Reading a Designed Interface, One Edit at a Time

The target is a carboxymuconolactone decarboxylase family protein from Streptomyces zaomyceticus, possibly a single domain of it. The binder is a 76-residue minibinder. Every structure here, and every verdict on binding, comes from computational prediction; nothing has been measured.

Target sequence: MVNHVVDSIPIGDTVPVDMPTRTANAVALLKESPETLDAFLELSRTFESTTLDPHSRETVILTVAGRNQCHLCVDMHEARMAALGPAPDPERLAAVRLFTLRVLASSGAVSDEELAAFHAHGYTRRNALEVVLGIGAYTLSTFANRLTRAA
Starting binder sequence: MTPRELLDRFFEDALREIDEAEDPREARRVFAQMRYIFSPFGAYIKAQGLEDEDELLARLRERLRRVRERFEEKIR

This is the structural model for those sequences.
């Protein structure tokens, strides 16, 4: 069984696999290449240590996960976003989402105008590089999850 | 399986995997996996709306601490 789901998962007409189990199953599939798993775990840890605020970090991840159609990643990070509570500045989050999409679409060659718009919401040049780190980390996991059928 | 039982199972499996690891890299990977799972597990517990939510979150923190300690002992 690809998912190590325990038969005693709580009952109902439809009982979805809990998020910890879904996450652990995806990790197990990625561990077919231990080096790849190690790299992702370190990139994820490093991204969480950046100067981006938690709402911005989840916004970057959700943007990548949605674009790459990784439903597990979307579900997991929507849950993490909800656990953070309401964002104090939704327009700022819309800006980092747009910037993330522009980096992806342009392969990093965002225009000076796009970069200036990002900075106008209080994001630094350091934050722009941290968005790139998040894109790298979560492209790795979303591609791997889609490839291994974890998503 | 209750949230407490699921939590205990995940972390007991992690401790066993660290104990069985043949090299430090494997033990480090197990700890890194549990550190990564910590936040989704916390979100899962909060989503349940249980009366003992605070106790379960404290237990989750304690369990991760124990896994870290076991990993550090393994690589000592």
């Amino acid at each position: 069984m690809v998912n190590h789901v325990v038969d005693s998962i709580p009952i109902g007409d439809t009982v979805p696999v809990d998020m910890p189990t879904r996450t652990a199953n995806a990790v197990a599939l990625l561990k077919e290449s231990p080096e790849t798993l190690d790299a992702f775990l370190e990139l994820s840890r490093t991204f969480e240590s950046t100067t981006l605020d938690p709402h911005s970090r989840e916004t970057v991840i959700l943007t990548v996960a949605g674009r790459n159609q990784c439903h597990l990643c979307v579900d997991m990070h929507e849950a993490r976003m909800a656990a953070l509570g309401p964002a104090p500045d939704p327009e700022r989050l819309a800006a980092v989402r747009l910037f993330t999409l522009r980096v992806l679409a342009s392969s990093g060659a965002v225009s000076d105008e796009e970069l200036a718009a990002f900075h106008a919401h209080g994001y630094t040049r350091r934050n722009a590089l941290e968005v790139v780190l998040g894109i790298g980390a979560y492209t790795l996991s979303t591609f791997a999850n889609r490839l291994t059928r974890a998503a | 399986m209750t949230p407490r039982e699921l939590l205990d199972r995940f972390f007991e499996d992690a401790l066993r995997e660290i104990d069985e690891a043949e090299d430090p890299r494997e033990a480090r990977r197990v700890f890194a996996q549990m550190r990564y799972i910590f936040s989704p597990f916390g979100a899962y517990i909060k989503a349940q709306g249980l009366e003992d939510e605070d106790e379960l979150l404290a237990r989750l923190r304690e369990r991760l601490r124990r896994v870290r300690e076991r990993f550090e002992e393994k690589i000592r």

How does the starting design sit? Two binder helices make the contacts. On helix 1, Leu6 touches target Asp18, and Phe10 rests against target Pro20, Thr21 and Ala24. On helix 2, Arg29 forms a salt bridge with target Asp38, while Tyr36 reaches a largely greasy patch that includes target Val27, Phe40 and Leu41. Further along, Phe41 and Tyr44 meet target Pro20, and Ala43 sits on target Ala79. This design is the first parent; a variant that beats its parent takes its place.

1. Q: Binder Leu6, on helix 1, touches target Asp18, and Ala32, on helix 2, touches target Leu41. Suppose someone swapped in leucine 6 to methionine and alanine 32 to serine. Would that be an upgrade for binding?
A: No, a large downgrade, by prediction. Met6 now meets target Pro20 instead of Asp18, and Ser32 stays on Leu41. The contacts don't explain so big a loss, and the two edits can't be separated. The parent stays.

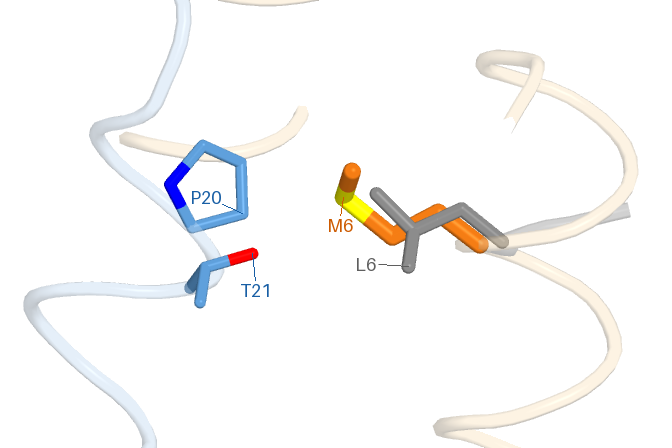
Leucine 6 to methionine, with the old binder laid onto the new pose: old side chain gray, new one orange, target Pro20 and Thr21 blue. Each close-up shows one of several predicted models, with close polar atoms joined by dashes; a bond that most other predictions lack is treated as absent in the text.

2. Q: Gln33, on helix 2, lies against target Val27 and Leu37. Which better describes the glutamine 33 to serine variant: a stronger binder than the parent, or a weaker one?
A: A stronger binder, the model predicts. Ser33 only grazes Val27, Leu37 and Leu41. Probably a short side chain leaves less polar bulk against these greasy residues. This variant becomes the parent.

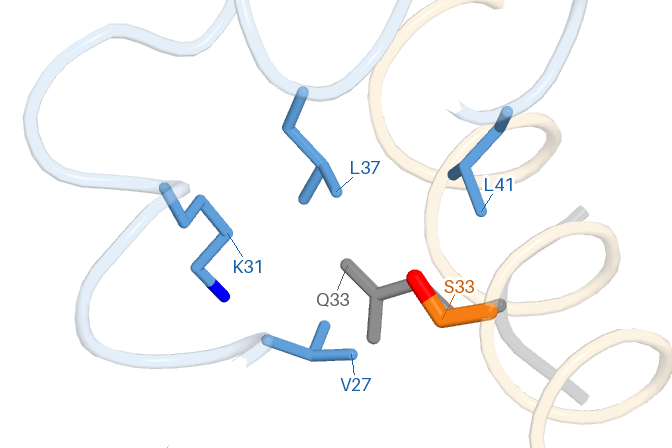
Glutamine 33 to serine, near target Val27, Lys31, Leu37 and Leu41.

3. Q: Ser33 now grazes target Val27, Leu37 and Leu41. Two positions on, Arg35 lies along target Arg45, positive beside positive. Does serine 33 to asparagine, made together with arginine 35 to methionine, reduce binding to the target?
A: Yes, it is predicted to reduce it greatly. Neither new residue can be placed reliably, so there are no new contacts to interpret. Removing a like-charge pairing did not rescue this variant, and neither edit can be blamed alone. The parent stays.

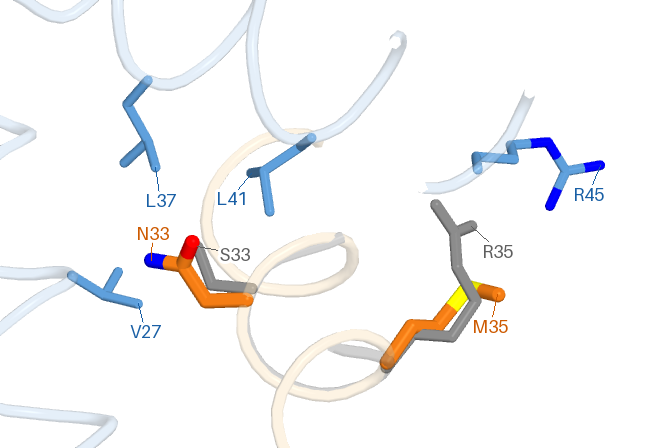
Serine 33 to asparagine and arginine 35 to methionine, laid onto the earlier design's pose, with target Val27, Leu37, Leu41 and Arg45.

4. Q: Leu6 lightly brushes target Asp18 and Thr21. Arg29, on helix 2, touches target Lys31, Pro34 and Leu37 and holds a salt bridge with target Asp38. Would the variant with leucine 6 to glutamate and arginine 29 to lysine bind the target less well than the parent?
A: Yes, far less well, according to the model. Neither new side chain has a dependable position. Glutamate would bring negative charge towards Asp18, a likely handicap, though the lysine edit came with it. The parent stays.

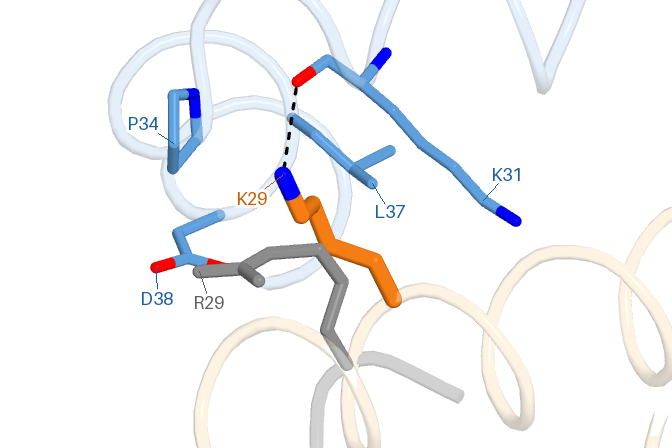
Arginine 29 to lysine, beside target Lys31, Pro34, Leu37 and Asp38.

5. Q: Ala43, on helix 2, is a small residue against target Ala79. If alanine 43 to lysine were adopted, would it be worth keeping for binding purposes?
A: No, predicted binding declines sharply with it. Lys43 still touches Ala79, and binder Pro40 even gains target Met19. The likely trouble is a long, charged chain where a small neutral one sat. The parent stays.

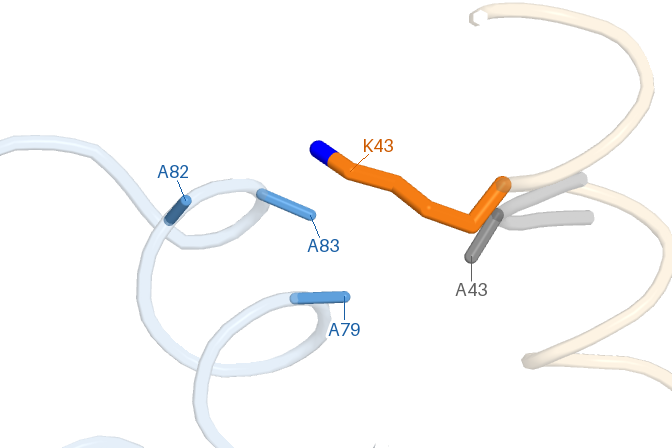
Alanine 43 to lysine, near target Ala79, Ala82 and Ala83.

6. Q: Arg35 still lies beside target Arg45, and Phe41, also on helix 2, rests on target Pro20. Suppose someone swapped in arginine 35 to alanine and phenylalanine 41 to tryptophan. Would that be an upgrade for binding?
A: No, a steep downgrade in the predictions. Ala35 holds no lasting contact, while Trp41 remains on Pro20. The whole pose shifts: Ile37 gains target Thr23, and Arg29 loses target Lys31. These changes don't settle which edit does the harm. The parent stays.

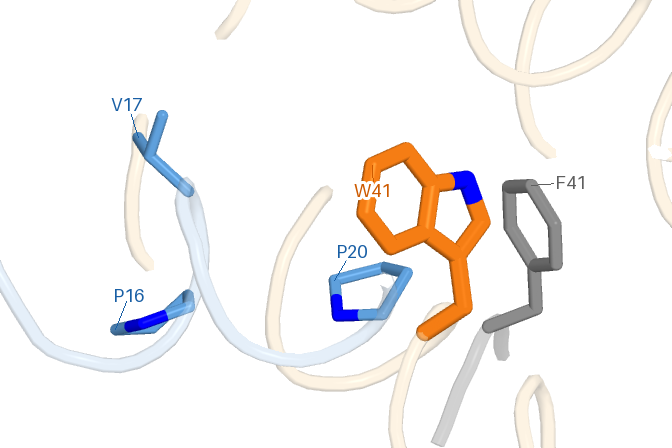
Phenylalanine 41 to tryptophan, near target Pro16, Val17 and Pro20.

7. Q: Tyr44, towards the end of helix 2, touches target Asp18 and Pro20. Glu51, in the loop after it, has no lasting contact. Which better describes the variant with tyrosine 44 to tryptophan and glutamate 51 to alanine: a stronger binder than the parent, or a weaker one?
A: A stronger binder, as modelled. Trp44 rests on Met19 and Pro20, Ala51 still touches nothing steadily, and Ala43 gains target Arg80. Tryptophan's larger aromatic surface plausibly suits Met19 and Pro20, though the edits were not tested apart. This variant becomes the parent.

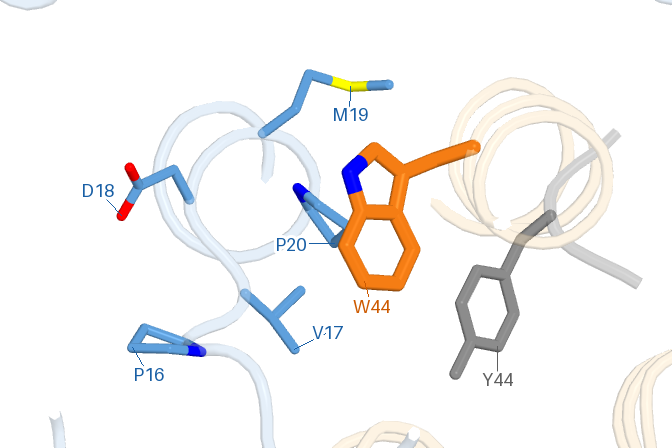
Tyrosine 44 to tryptophan, near target Pro16, Val17, Asp18, Met19 and Pro20.

8. Q: Phe10, on helix 1, rests against target Pro20 and Ala24. Does phenylalanine 10 to tyrosine reduce binding to the target?
A: Yes, the model expects it to reduce it. Yet Tyr10 keeps both contacts, adds target Thr21, and hydrogen-bonds to that threonine's backbone and side chain. The contacts alone would suggest a gain. Perhaps burying a polar hydroxyl costs more than those bonds return. The parent stays.

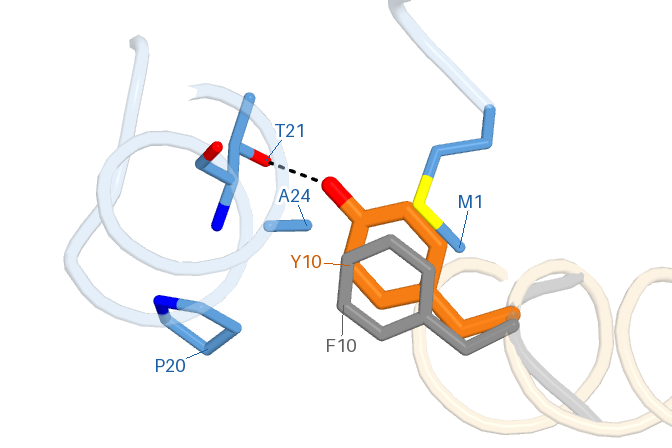
Phenylalanine 10 to tyrosine, near target Met1, Pro20, Thr21 and Ala24.

9. Q: Met34, on helix 2, has no steady partner on the target. Pro40, on the same helix, touches target Met76 and Arg80. Would the variant with methionine 34 to tyrosine and proline 40 to histidine bind the target less well than the parent?
A: No, it is predicted to bind better. Tyr34 still has no steady partner, while His40 keeps both contacts and adds target His77. Elsewhere, Pro3 meets target Gly12 and Val17, and Glu17 forms a salt bridge with target Lys31; Arg35 loses Arg45, and Ala43 loses Ala79. Histidine's polar ring may suit this mixed patch, but the edits share the credit. This variant becomes the parent.

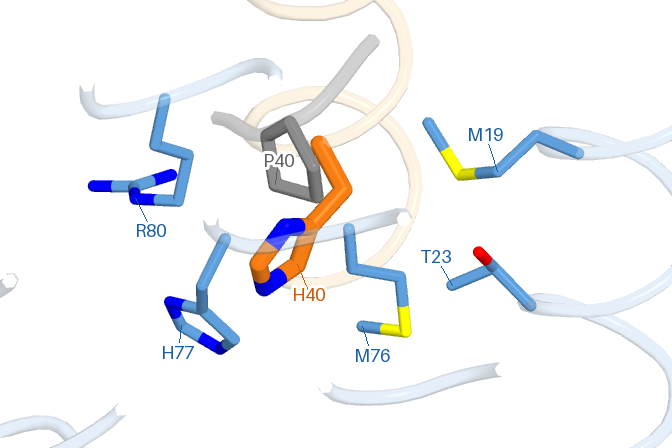
Proline 40 to histidine, near target Met19, Thr23, Met76, His77 and Arg80.

10. Q: Arg29 touches target Pro34, Leu37 and Asp38, with a salt bridge to the aspartate. If arginine 29 to lysine were adopted, this time alone, would it be worth keeping for binding purposes?
A: No, predicted binding falls a long way with it. Lys29 touches only Asp38, without the salt bridge, and Ala32 loses target Leu41. Lysine keeps the positive charge, but its smaller head group probably can't replace all that arginine does here. The parent stays.

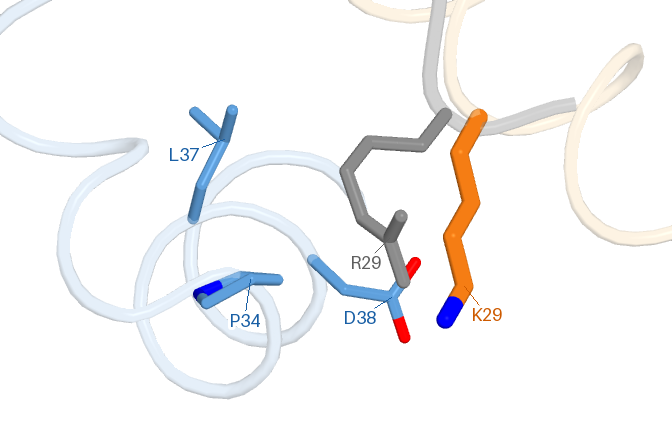
Arginine 29 to lysine, near target Pro34, Leu37 and Asp38.

11. Q: Arg35 is near target Arg45, like charge facing like, and Phe41 rests on target Pro20. Suppose someone swapped in arginine 35 to asparagine and phenylalanine 41 to glycine. Would that be an upgrade for binding?
A: No, more of a wash, by the model's reckoning. Asn35 has no lasting contact, and Gly41 just skims Pro20. Leu6 and Trp44 gain target Asp18, and Tyr36 gains Thr23, while Thr2 and Pro3 lose their contacts. Relief from like charge may offset the lost aromatic ring, but the pair can't show that. The parent stays.

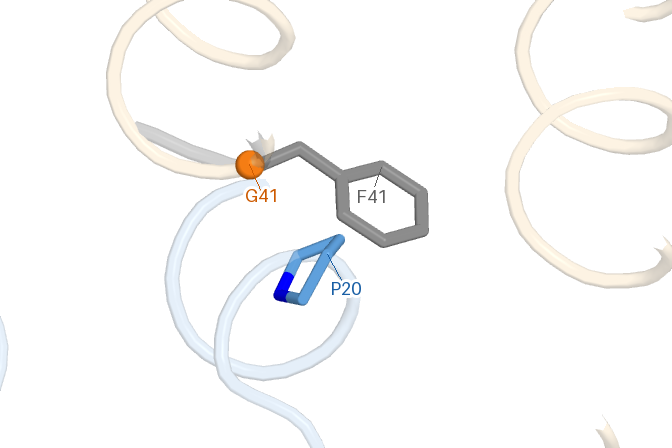
Phenylalanine 41 to glycine, beside target Pro20.

12. Q: Ser33 grazes target Val27, Leu37 and Leu41, and Tyr36 rests among target Val27, Phe40, Leu41 and Met76. Which better describes the variant with serine 33 to asparagine and tyrosine 36 to phenylalanine: a stronger binder than the parent, or a weaker one?
A: A much weaker one, on the model's evidence. Asn33 touches Val27, and Phe36 keeps all its neighbours and adds Thr23. Pro3 loses Gly12, and Leu50 loses Pro10 and Gly12. Asparagine's polar bulk may suit the greasy surface poorly, but the edits remain entangled. The parent stays.

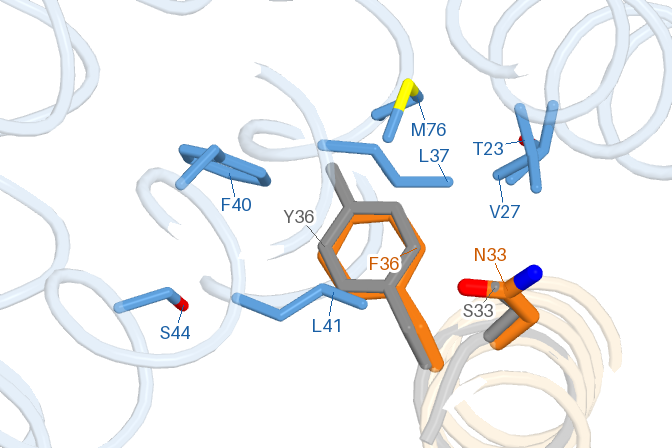
Tyrosine 36 to phenylalanine and serine 33 to asparagine, near target Thr23, Val27, Leu37, Phe40, Leu41, Ser44 and Met76.

13. Q: Ala47, on helix 2, touches target Ala79. In the loop, Ala51 shares a backbone-to-backbone hydrogen bond with target Pro10. Does alanine 47 to serine, together with alanine 51 to methionine, reduce binding to the target?
A: No, predicted binding holds. Ser47 stays on Ala79, while Met51 has no steady contact and the backbone bond goes. Serine is nearly as small as alanine, which may be why that contact survives. The parent stays.

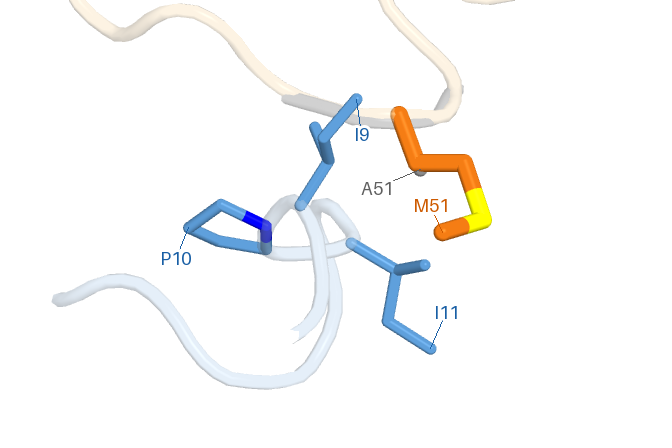
Alanine 51 to methionine, near target Ile9, Pro10 and Ile11.

14. Q: Glu17, on helix 1, forms a salt bridge with target Lys31, and Ala43 touches target Arg80. Would the variant with glutamate 17 to phenylalanine and alanine 43 to isoleucine bind the target less well than the parent?
A: Yes, much less well, the model predicts. Phe17 meets target His4, Val5, Val6 and Asp7 instead, and Ile43 touches Ala79, Arg80 and Ala83. Nearby, His40, Lys46 and Ala47 each lose a contact. Isoleucine's extra bulk may crowd them, though the lost salt bridge could matter too. The parent stays.

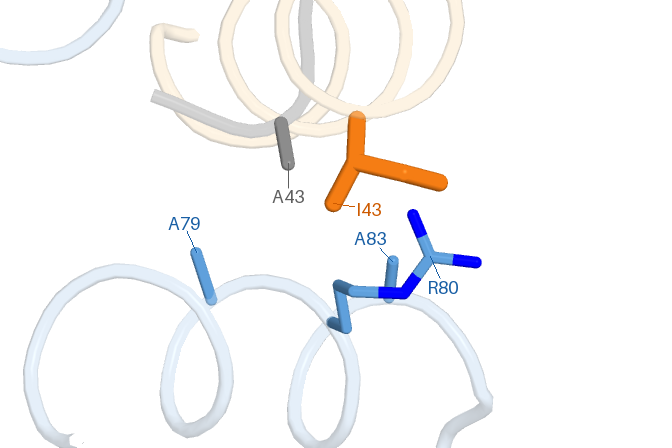
Alanine 43 to isoleucine, near target Ala79, Arg80 and Ala83.

15. Q: Arg4, on helix 1, makes faint contact with target Asp13, and Ala51 holds its backbone bond to target Pro10. If arginine 4 to tyrosine and alanine 51 to threonine were adopted, would they be worth keeping for binding purposes?
A: Not especially; predicted binding hardly changes. Neither new residue has a steady contact, and Thr2, Pro3 and Leu50 each lose one. Arg4's touch was slight, so there was probably little to lose there. The parent stays.

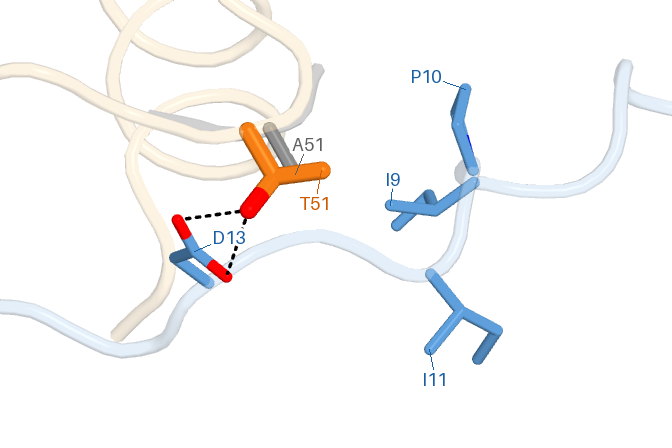
Alanine 51 to threonine, near target Ile9, Pro10, Ile11 and Asp13.

16. Q: Leu6 now touches target Val17 and Pro20, and Phe41 also rests on Pro20. Suppose someone swapped in leucine 6 to phenylalanine and phenylalanine 41 to tryptophan. Would that be an upgrade for binding?
A: No, a downgrade, in the model's view. Phe6 keeps its contacts and adds Thr21, and Trp41 stays on Pro20. Nothing in the contacts accounts for the loss; two larger side chains may simply be hard to fit. The parent stays.

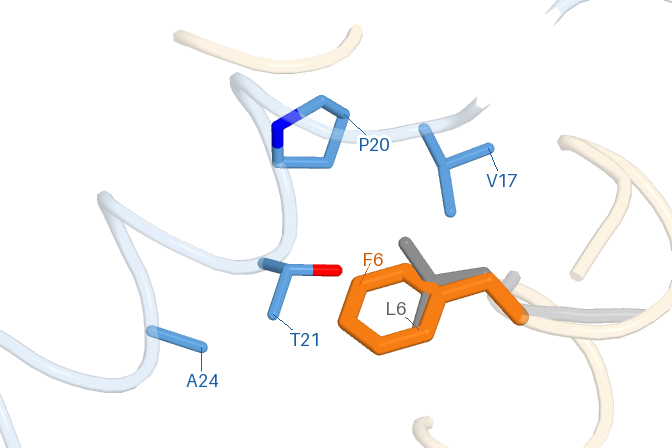
Leucine 6 to phenylalanine, near target Val17, Pro20, Thr21 and Ala24.

17. Q: Pro3, at the start of helix 1, touches target Gly12 and Val17, and Phe41 rests on target Pro20. Which better describes the variant with proline 3 to valine and phenylalanine 41 to valine: a stronger binder than the parent, or a weaker one?
A: Neither; it is predicted to bind equivalently. Val3 keeps Gly12, and Val41 scarcely meets Pro20. Met1 gains Val17 and Leu50 gains Ile11, while Trp44 loses Pro16. Those small exchanges may balance out. The parent stays.

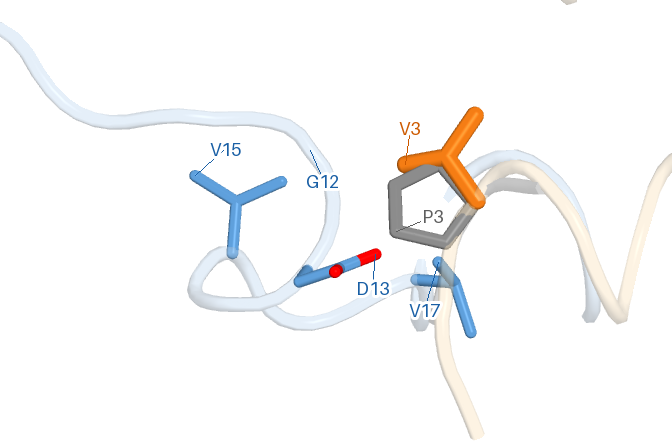
Proline 3 to valine, near target Gly12, Asp13, Val15 and Val17.

The overall best is therefore the variant from paragraph 9, carrying Ser33, Tyr34, His40, Trp44 and Ala51. It is predicted to bind far better than the starting design.

Final binder sequence: MTPRELLDRFFEDALREIDEAEDPREARRVFASYRYIFSHFGAWIKAQGLADEDELLARLRERLRRVRERFEEKIR

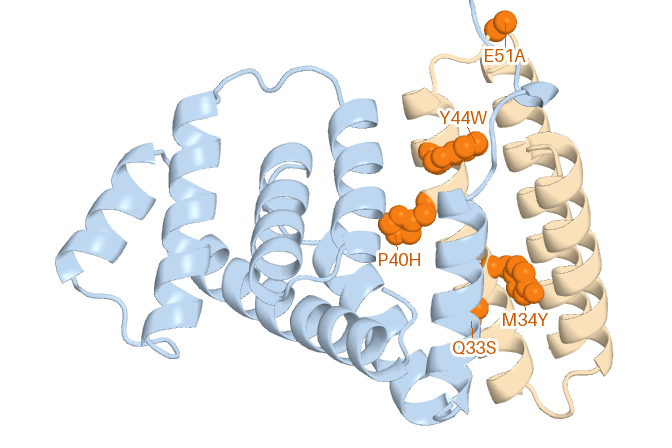
The whole final complex, target pale blue and binder pale orange, with side chains that differ from the start as orange spheres.

What does this target want from a binder? The predictions favor arginine at 29, facing target Asp38, Pro34 and Leu37; lysine fails there even alone. They favor phenylalanine over tyrosine at 10, against target Ala24, and a small, neutral alanine at 43, near target Arg80. Lysine at 43 fails alone, and isoleucine fails in a pair. At 33, serine beats glutamine, and asparagine appears only in losing pairs.

Other lessons are looser. Tryptophan at 44, over target Pro16 to Pro20, and histidine at 40, by target Met76, His77 and Arg80, each arrived in a winning pair. Leucine at 6 and tyrosine at 36 look worth keeping, since every replacement tried sat in a losing pair. Positions 3, 4, 47 and 51 seem forgiving, and 41 accepted glycine or valine in neutral pairs, while tryptophan there came only with losses. Above all, the predictions advise against judging an edit by its contact list: several variants kept or gained contacts and were still predicted to bind worse.